Client: The target is the Bacillota nucleoid-associated protein HMPREF0863_00316: MNMQSLLKQAQKMQKELAKAEELLNKQTYDSTMGGGVVKVTVKGSMEIETICIDEALLEKDGKEDLEEMLKSAINDALSKAVKDKEQKMNALTGGVKMPGGF

The starting antibody Fv is: VH: QVQLVQSGAEVKKPGSSVKVSCKASGGTSSRFVIGWVRQAPGQGLEWVGSVNVNRGTANYARKFQGRVTITADKSSNIAYMELTSLRFEDTAVYYCARRLFYLTPYGRYSFSFAFAVWGQGTTVTVSS VL: QSALTQPPSASGSPGQSVTISCTGTYNDIGRYADVSWYQQHAGKVPKLMIFEDSKRPSGVPDRFSGSKSGNTASLTVSGLQAEDEADYYCSSFEFRKREFVFGGGTKLTVL

Predicted structure:
Amino acid sequence: MNMQSLLKQAQKMQKELAKAEELLNKQTYDSTMGGGVVKVTVKGSMEIETICIDEALLEKDGKEDLEEMLKSAINDALSKAVKDKEQKMNALTGGVKMPGGF
Amino acid sequence: QVQLVQSGAEVKKPGSSVKVSCKASGGTSSRFVIGWVRQAPGQGLEWVGSVNVNRGTANYARKFQGRVTITADKSSNIAYMELTSLRFEDTAVYYCARRLFYLTPYGRYSFSFAFAVWGQGTTVTVSS
Amino acid sequence: QSALTQPPSASGSPGQSVTISCTGTYNDIGRYADVSWYQQHAGKVPKLMIFEDSKRPSGVPDRFSGSKSGNTASLTVSGLQAEDEADYYCSSFEFRKREFVFGGGTKLTVL
Repeated sequence: MNMQSLLKQAQKMQKELAKAEELLNKQTYDSTMGGGVVKVTVKGSMEIETICIDEALLEKDGKEDLEEMLKSAINDALSKAVKDKEQKMNALTGGVKMPGGF
Repeated sequence: QVQLVQSGAEVKKPGSSVKVSCKASGGTSSRFVIGWVRQAPGQGLEWVGSVNVNRGTANYARKFQGRVTITADKSSNIAYMELTSLRFEDTAVYYCARRLFYLTPYGRYSFSFAFAVWGQGTTVTVSS
Repeated sequence: QSALTQPPSASGSPGQSVTISCTGTYNDIGRYADVSWYQQHAGKVPKLMIFEDSKRPSGVPDRFSGSKSGNTASLTVSGLQAEDEADYYCSSFEFRKREFVFGGGTKLTVL
């Protein structure tokens, strides 16, 4: 394999990894608490897309349960996103370092 | 693992009060919710109330509102249920139980509205 | 009064499947995936068998399964064994009232 051919392979892989990351950043991940009373959706970019809270939790004495459920749902959704992105990027490279940028 | 050990059997007269204790051992101090569930002889399970041990906040079944007080001592990990103005129909086994707390596949702790660990039960008999 | 209705009894022969129903309303079991099931042998403490409609705690055999359709939850015991003879209770949490609710219980007999 000559140097010019190796450089083109590295550039192609770099473009494919950037494209894959861009698609993964748009991917959504959700988590629920209370069997759906709290729902959180985050993006692979680690931004929260939606928070849905059932009105049954907006009762007078529900503050502490709401706080605990939101914290758990948000953290779990973010962990799903991290794990999925890591697994998919690792599968694309096979865990092998690619030659650096040219 | 968490174990729940309850205080011993009680025999009480109508109109008196009973206070049952539930000590949690082998667990951490985080996210303990202790519920109290009773079972009259030959009958089903009935929720009495619960306490969040860490926050000290309690909620009660409407049926018992005004006669039950559920408390917790965070430093000792002991929950208490006190039932006042006892009646013959309060004769039951009183269980404490811990709300389910578990690790998700994604490495985060979560909880469910279910009772995973149960104490041995405390028999309360109301008779004259 | 129980908000959750169970048949008072169920039976089956060894190796068969038995399904126990638990019927409530939209607001106590139909709306959320929060039904739990408990097994209680005579003279023993309850044991959690199913939570969040269909999840099994560690150590519960996979022949115990839970499902829900509309306002009715179901516990199915497959490959029925003599040791499965017990009382079974469903439960849910009514979020608006912040109360746990139990069904009346079902006595499962293995013939």

How does it sit?

Consultant: HC loops cover the target's helical stretch from Glu64 to Lys83, while LC loops meet Gly34 to Val37 and the acidic region from Asp54 to Asp65. Antibody residues are marked HC (heavy chain) or LC (light chain), numbered sequentially along each; unmarked residues are the target's. Structures and outcomes are computed rather than measured, with each effect judged by comparing scores of predicted interfaces. Each trial modifies the template, the best design so far.

Client: What do HC N52R and LC F95L do?

Consultant: The pair is inferior by the score. HC Arg52 trades a Glu68 hydrogen bond for salt bridges to Glu64 and Asp65. LC Leu95 keeps Val37 and exchanges Gly34 for Ala56. These contacts don't readily explain the decline.

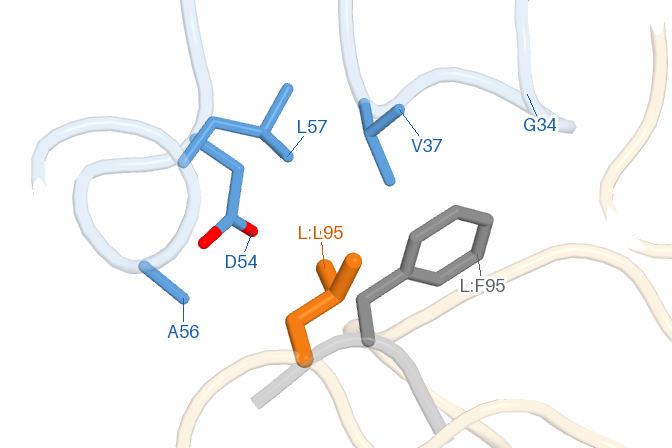
LC F95L is shown near Gly34, Val37 and Ala56, with the old side chain gray, the new orange and the target blue. Each close-up shows one of several predicted models, with close polar atoms joined by dashes; the description keeps to bonds found in a majority of the models.

Client: And HC N52R with HC Y109P?

Consultant: The score is about level, so the template stays. HC Arg52 pairs with Asp65 and HC Pro109 gains a backbone hydrogen bond to Ser72, but the antibody shifts and HC Pro105 loses its bond to Lys83.

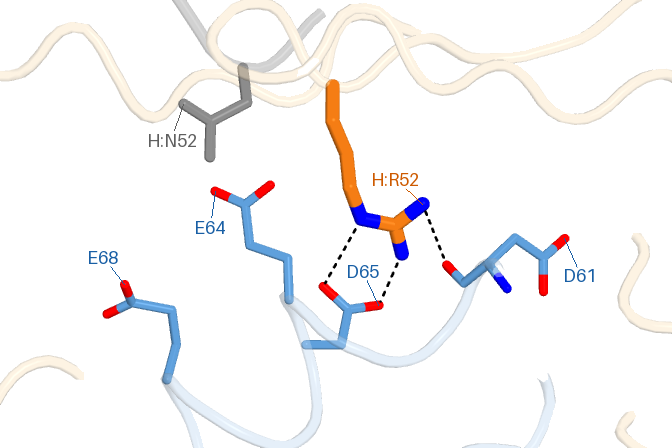
HC N52R is shown with Asp61, Glu64, Asp65 and Glu68.

Client: What about LC Y32V and LC R96L?

Consultant: They are far inferior by the score. LC Tyr32 lay along Gly35 to Val37 and hydrogen-bonded Asp54; valine keeps only Val37. LC Leu96 forfeits the salt bridges to Glu55 and Glu59.

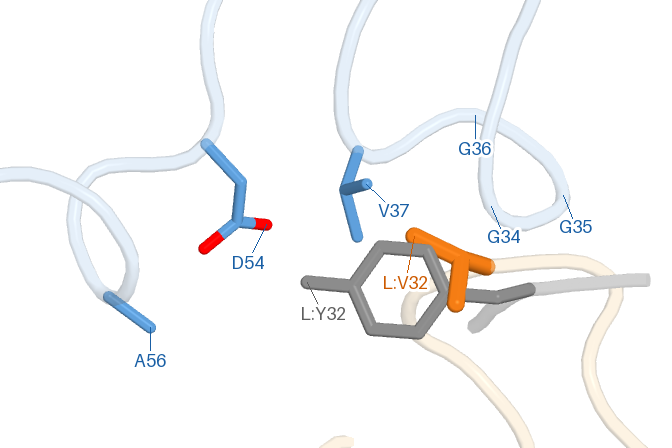
LC Y32V is shown with Gly35, Val37 and Asp54.

Client: HC T104S, LC Y32F and LC R96I?

Consultant: By the score, this is far inferior. HC Ser104 still bonds to Asp76. LC Phe32 preserves the packing but lacks the hydroxyl for Asp54, and LC Ile96 loses both glutamates, suggesting that polar contacts matter on this acidic patch.

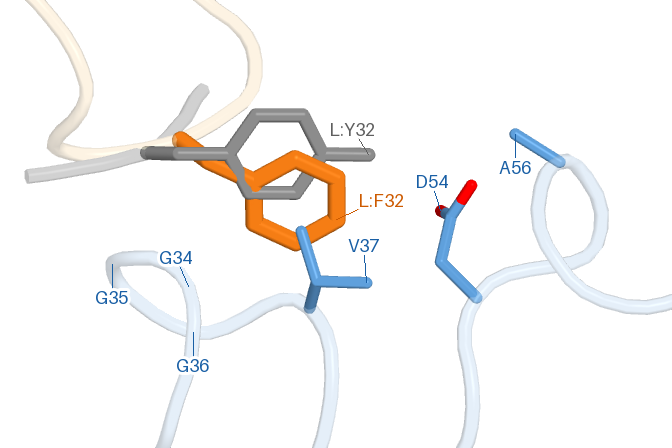
LC Y32F is shown with Gly35, Val37 and Asp54.

Client: HC N52R, LC D34N and LC F95L?

Consultant: This set is superior by the score and becomes the template. HC Arg52 again bridges Glu64 and Asp65, and LC Leu95 rests against Val37, Asp54 and Ala56. Only LC D34N separates this from the first trial, so it makes the difference here. The aspartate merely grazed Gly34 and asparagine has no lasting contact; removing negative charge near an acidic surface may be what helps.

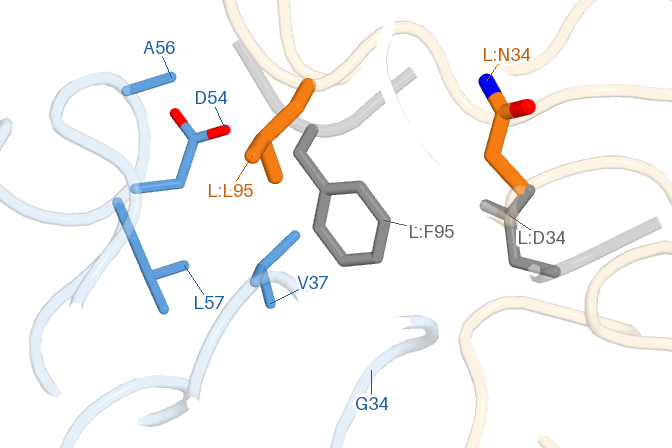
LC F95L and LC D34N are shown with Gly34, Val37, Asp54 and Ala56.

Client: How do LC Y32Q and LC R96M fare?

Consultant: The score rates them inferior. In this template LC Tyr32 covers Gly35 and Val37; glutamine bonds to Asp54 but leaves Gly35. LC Met96 retains Ala56 without the positive charge, and LC Leu95 loses some packing.

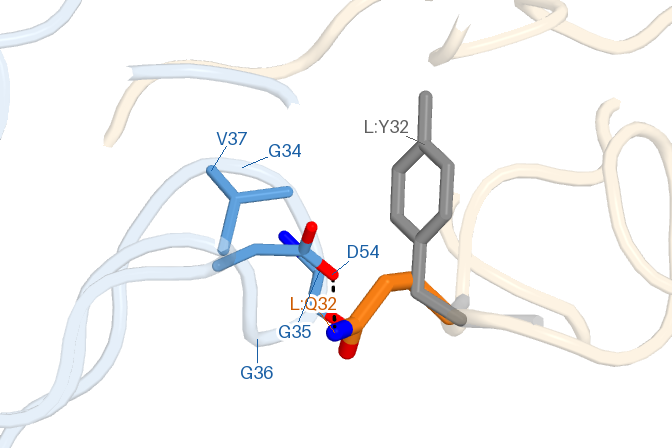
LC Y32Q is shown with Gly35, Gly36, Val37 and Asp54.

Client: HC S110L with LC R98K?

Consultant: That is far inferior by the score. HC Leu110 reaches beyond Met33 to Ser72 and Asp76, perhaps crowding HC Thr104 and HC Tyr106 off Asp76. LC Lys98, though still positive, loses the Asp65 salt bridge.

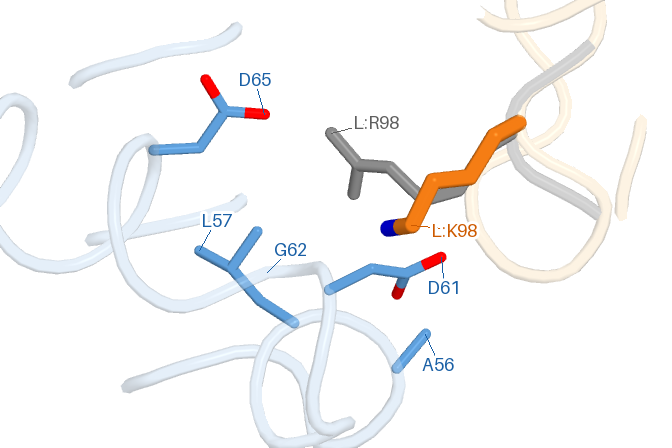
LC R98K is shown with Asp61 and Asp65.

Client: HC Y106I and LC R31K?

Consultant: They come out inferior by the score. HC Ile106 touches the same residues as tyrosine, while LC Lys31 loses the Asp54 salt bridge, possibly for lack of arginine's reach.

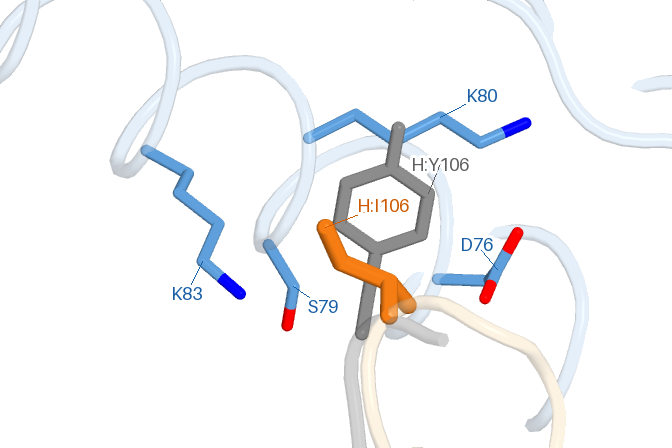
HC Y106I is shown with Asp76, Ser79, Lys80 and Lys83.

Client: HC T104L and LC A33H?

Consultant: The result is inferior by the score. HC Leu104 lacks the hydroxyl that bonded to Asp76, and neighboring packing thins. LC His33 keeps alanine's backbone bond to Gly35, making the HC mutation the likelier cause.

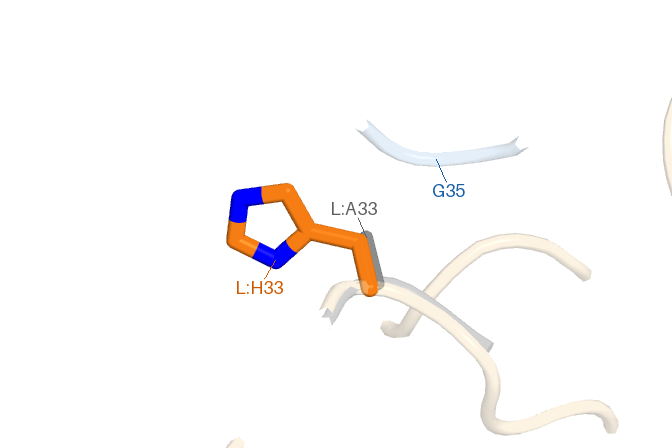
LC A33H is shown with Gly35.

Client: What of HC Y106F, HC S110R and LC A33R?

Consultant: Together they are far inferior by the score. HC Arg110 gains an Asp76 salt bridge and LC Arg33 a Thr32 hydrogen bond, but HC Phe106 loses Asp76 and Lys80. The added bulk may disturb the existing fit.

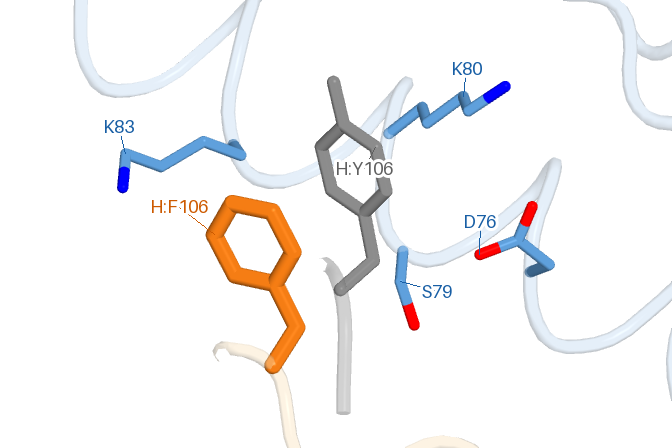
HC Y106F is shown with Asp76, Ser79, Lys80 and Lys83.

Client: HC N59Y, HC P105E and HC F111K?

Consultant: The score marks this trial inferior. HC positions 59 and 105 hardly engage the target before or after. HC Lys111 forms salt bridges to Asp65 and Glu68, which apparently don't replace phenylalanine's packing against them and Met69.

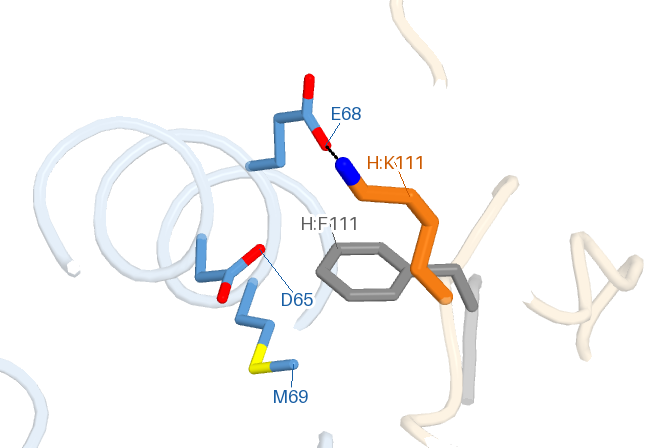
HC F111K is shown with Asp65, Glu68 and Met69.

Client: HC R52N with HC Y106G?

Consultant: It is inferior by the score. HC Asn52 gives up the Glu64 and Asp65 salt bridges, and HC Gly106 has no side chain to lay along the helix.

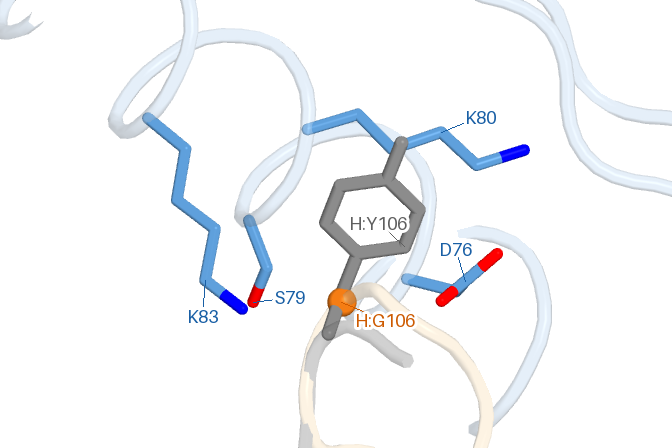
HC Y106G is shown with Asp76, Ser79, Lys80 and Lys83.

Client: And HC R52L with HC Y106G?

Consultant: This too is inferior by the score. HC Leu52 touches Glu64 but cannot pair with its charge. HC Gly106 makes a backbone bond to Asp76, yet the ring's packing is gone.

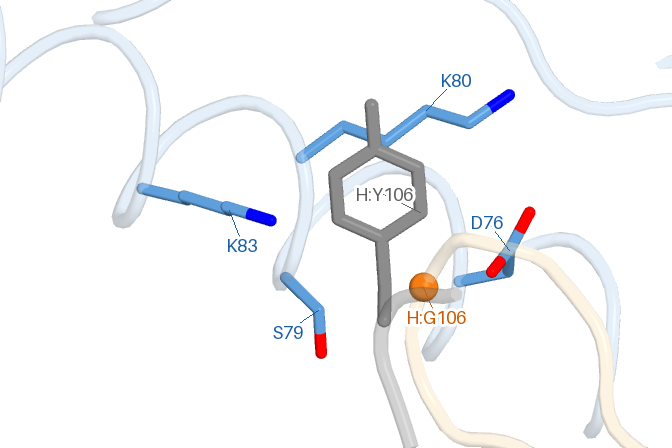
HC Y106G appears beside Asp76, Ser79, Lys80 and Lys83.

Client: HC R108H and HC S110A?

Consultant: The score rates them superior, and both enter the template. HC His108 keeps arginine's contacts with Asn75, Asp76 and Ser79 and adds a hydrogen bond to the Asn75 backbone. HC Ala110 meets Met33 as serine did, and its methyl may better suit that nonpolar neighbor. Either could be responsible.

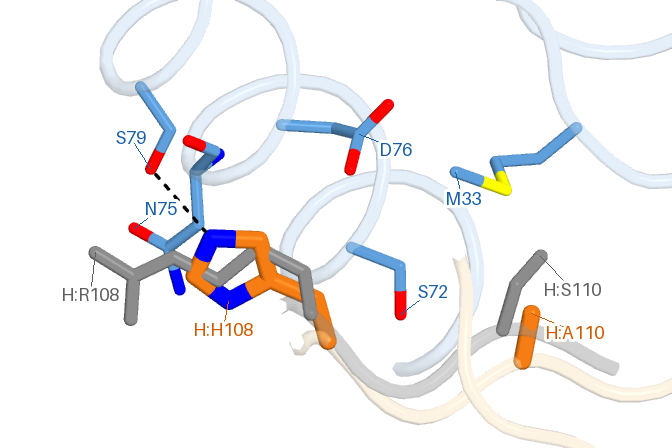
HC R108H and HC S110A are shown with Met33, Asn75, Asp76 and Ser79.

Client: HC A110E and LC L95I?

Consultant: By the score, they are far inferior. HC Glu110 still touches Met33 but brings negative charge toward an acidic face. LC Ile95, branched nearer the backbone, keeps Ala56 and loses Val37, Asp54 and Leu57.

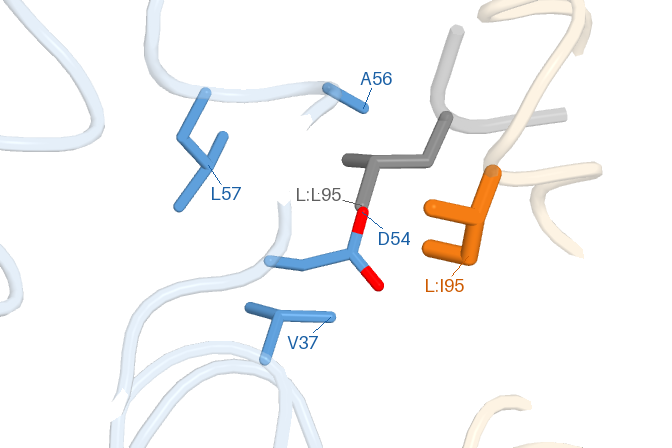
LC L95I is shown with Val37, Asp54, Ala56 and Leu57.

Client: HC H108V and HC Y109P?

Consultant: This pair is superior by the score and is carried forward. HC Val108 gives up histidine's hydrogen bonds but extends its packing to Ser72. HC Pro109 retains the backbone bond to Ser72 and may stiffen the loop. HC Arg99 also regains a salt bridge to Glu68.

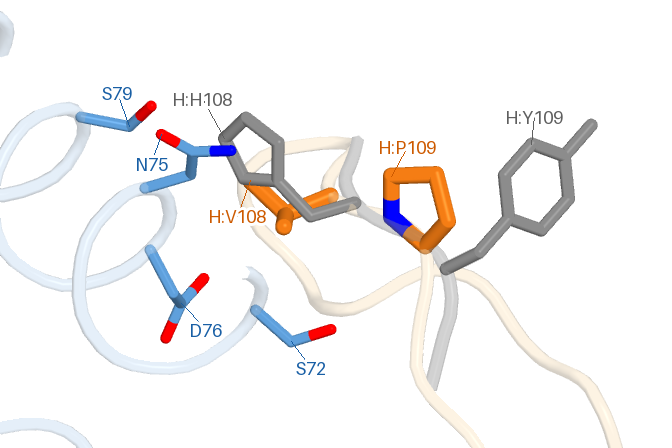
HC H108V and HC Y109P are shown with Ser72, Asn75 and Asp76.

Client: HC P109Q, HC A110N and LC R96Y?

Consultant: The combination is far inferior by the score. Both HC positions keep their contacts, and LC Tyr96 adds Glu55 and Glu59. The cost may be indirect, since HC Arg99 loses Glu68, HC Phe111 leaves Asp65, and HC Arg31 approaches the like-charged Lys71.

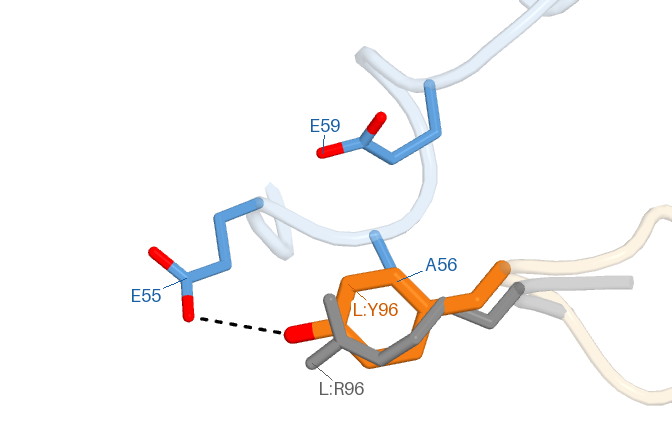
LC R96Y is shown with Glu55, Ala56 and Glu59.

Client: Which design is best overall?

Consultant: The one carrying HC N52R, R108V, Y109P and S110A with LC D34N and F95L. It is far superior to the start by the score, and its interface is confidently predicted: VH: QVQLVQSGAEVKKPGSSVKVSCKASGGTSSRFVIGWVRQAPGQGLEWVGSVRVNRGTANYARKFQGRVTITADKSSNIAYMELTSLRFEDTAVYYCARRLFYLTPYGVPAFSFAFAVWGQGTTVTVSS VL: QSALTQPPSASGSPGQSVTISCTGTYNDIGRYANVSWYQQHAGKVPKLMIFEDSKRPSGVPDRFSGSKSGNTASLTVSGLQAEDEADYYCSSFELRKREFVFGGGTKLTVL

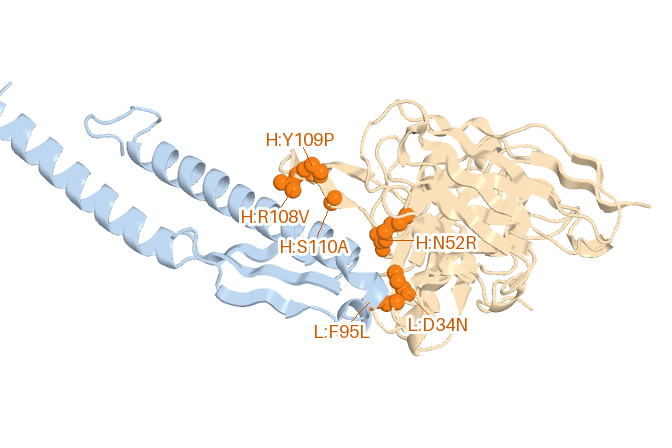
The final complex is shown with the target pale blue, the binder pale orange and the mutated side chains as orange spheres.

Client: What does this target want from a binder?

Consultant: The predictions favor arginines facing its acids: HC Arg31, HC Arg52, HC Arg99 and LC Arg98 around Glu64, Asp65 and Glu68, and LC Arg31 at Asp54. They favor rings at HC Tyr106 along the helix, HC Phe111 on Met69 and LC Tyr32 on Val37, with LC Leu95 alongside. HC Thr104 supplies a hydroxyl to Asp76, while compact HC Val108, HC Pro109 and HC Ala110 fit against Asn75, Ser72 and Met33.

They argue against negative charge at LC position 34, larger residues at HC position 110, lysine in place of the salt-bridging LC arginines, and replacing LC Arg96 or those rings. Most of these preferences are inferred from mutations made together, so each alone is tentative.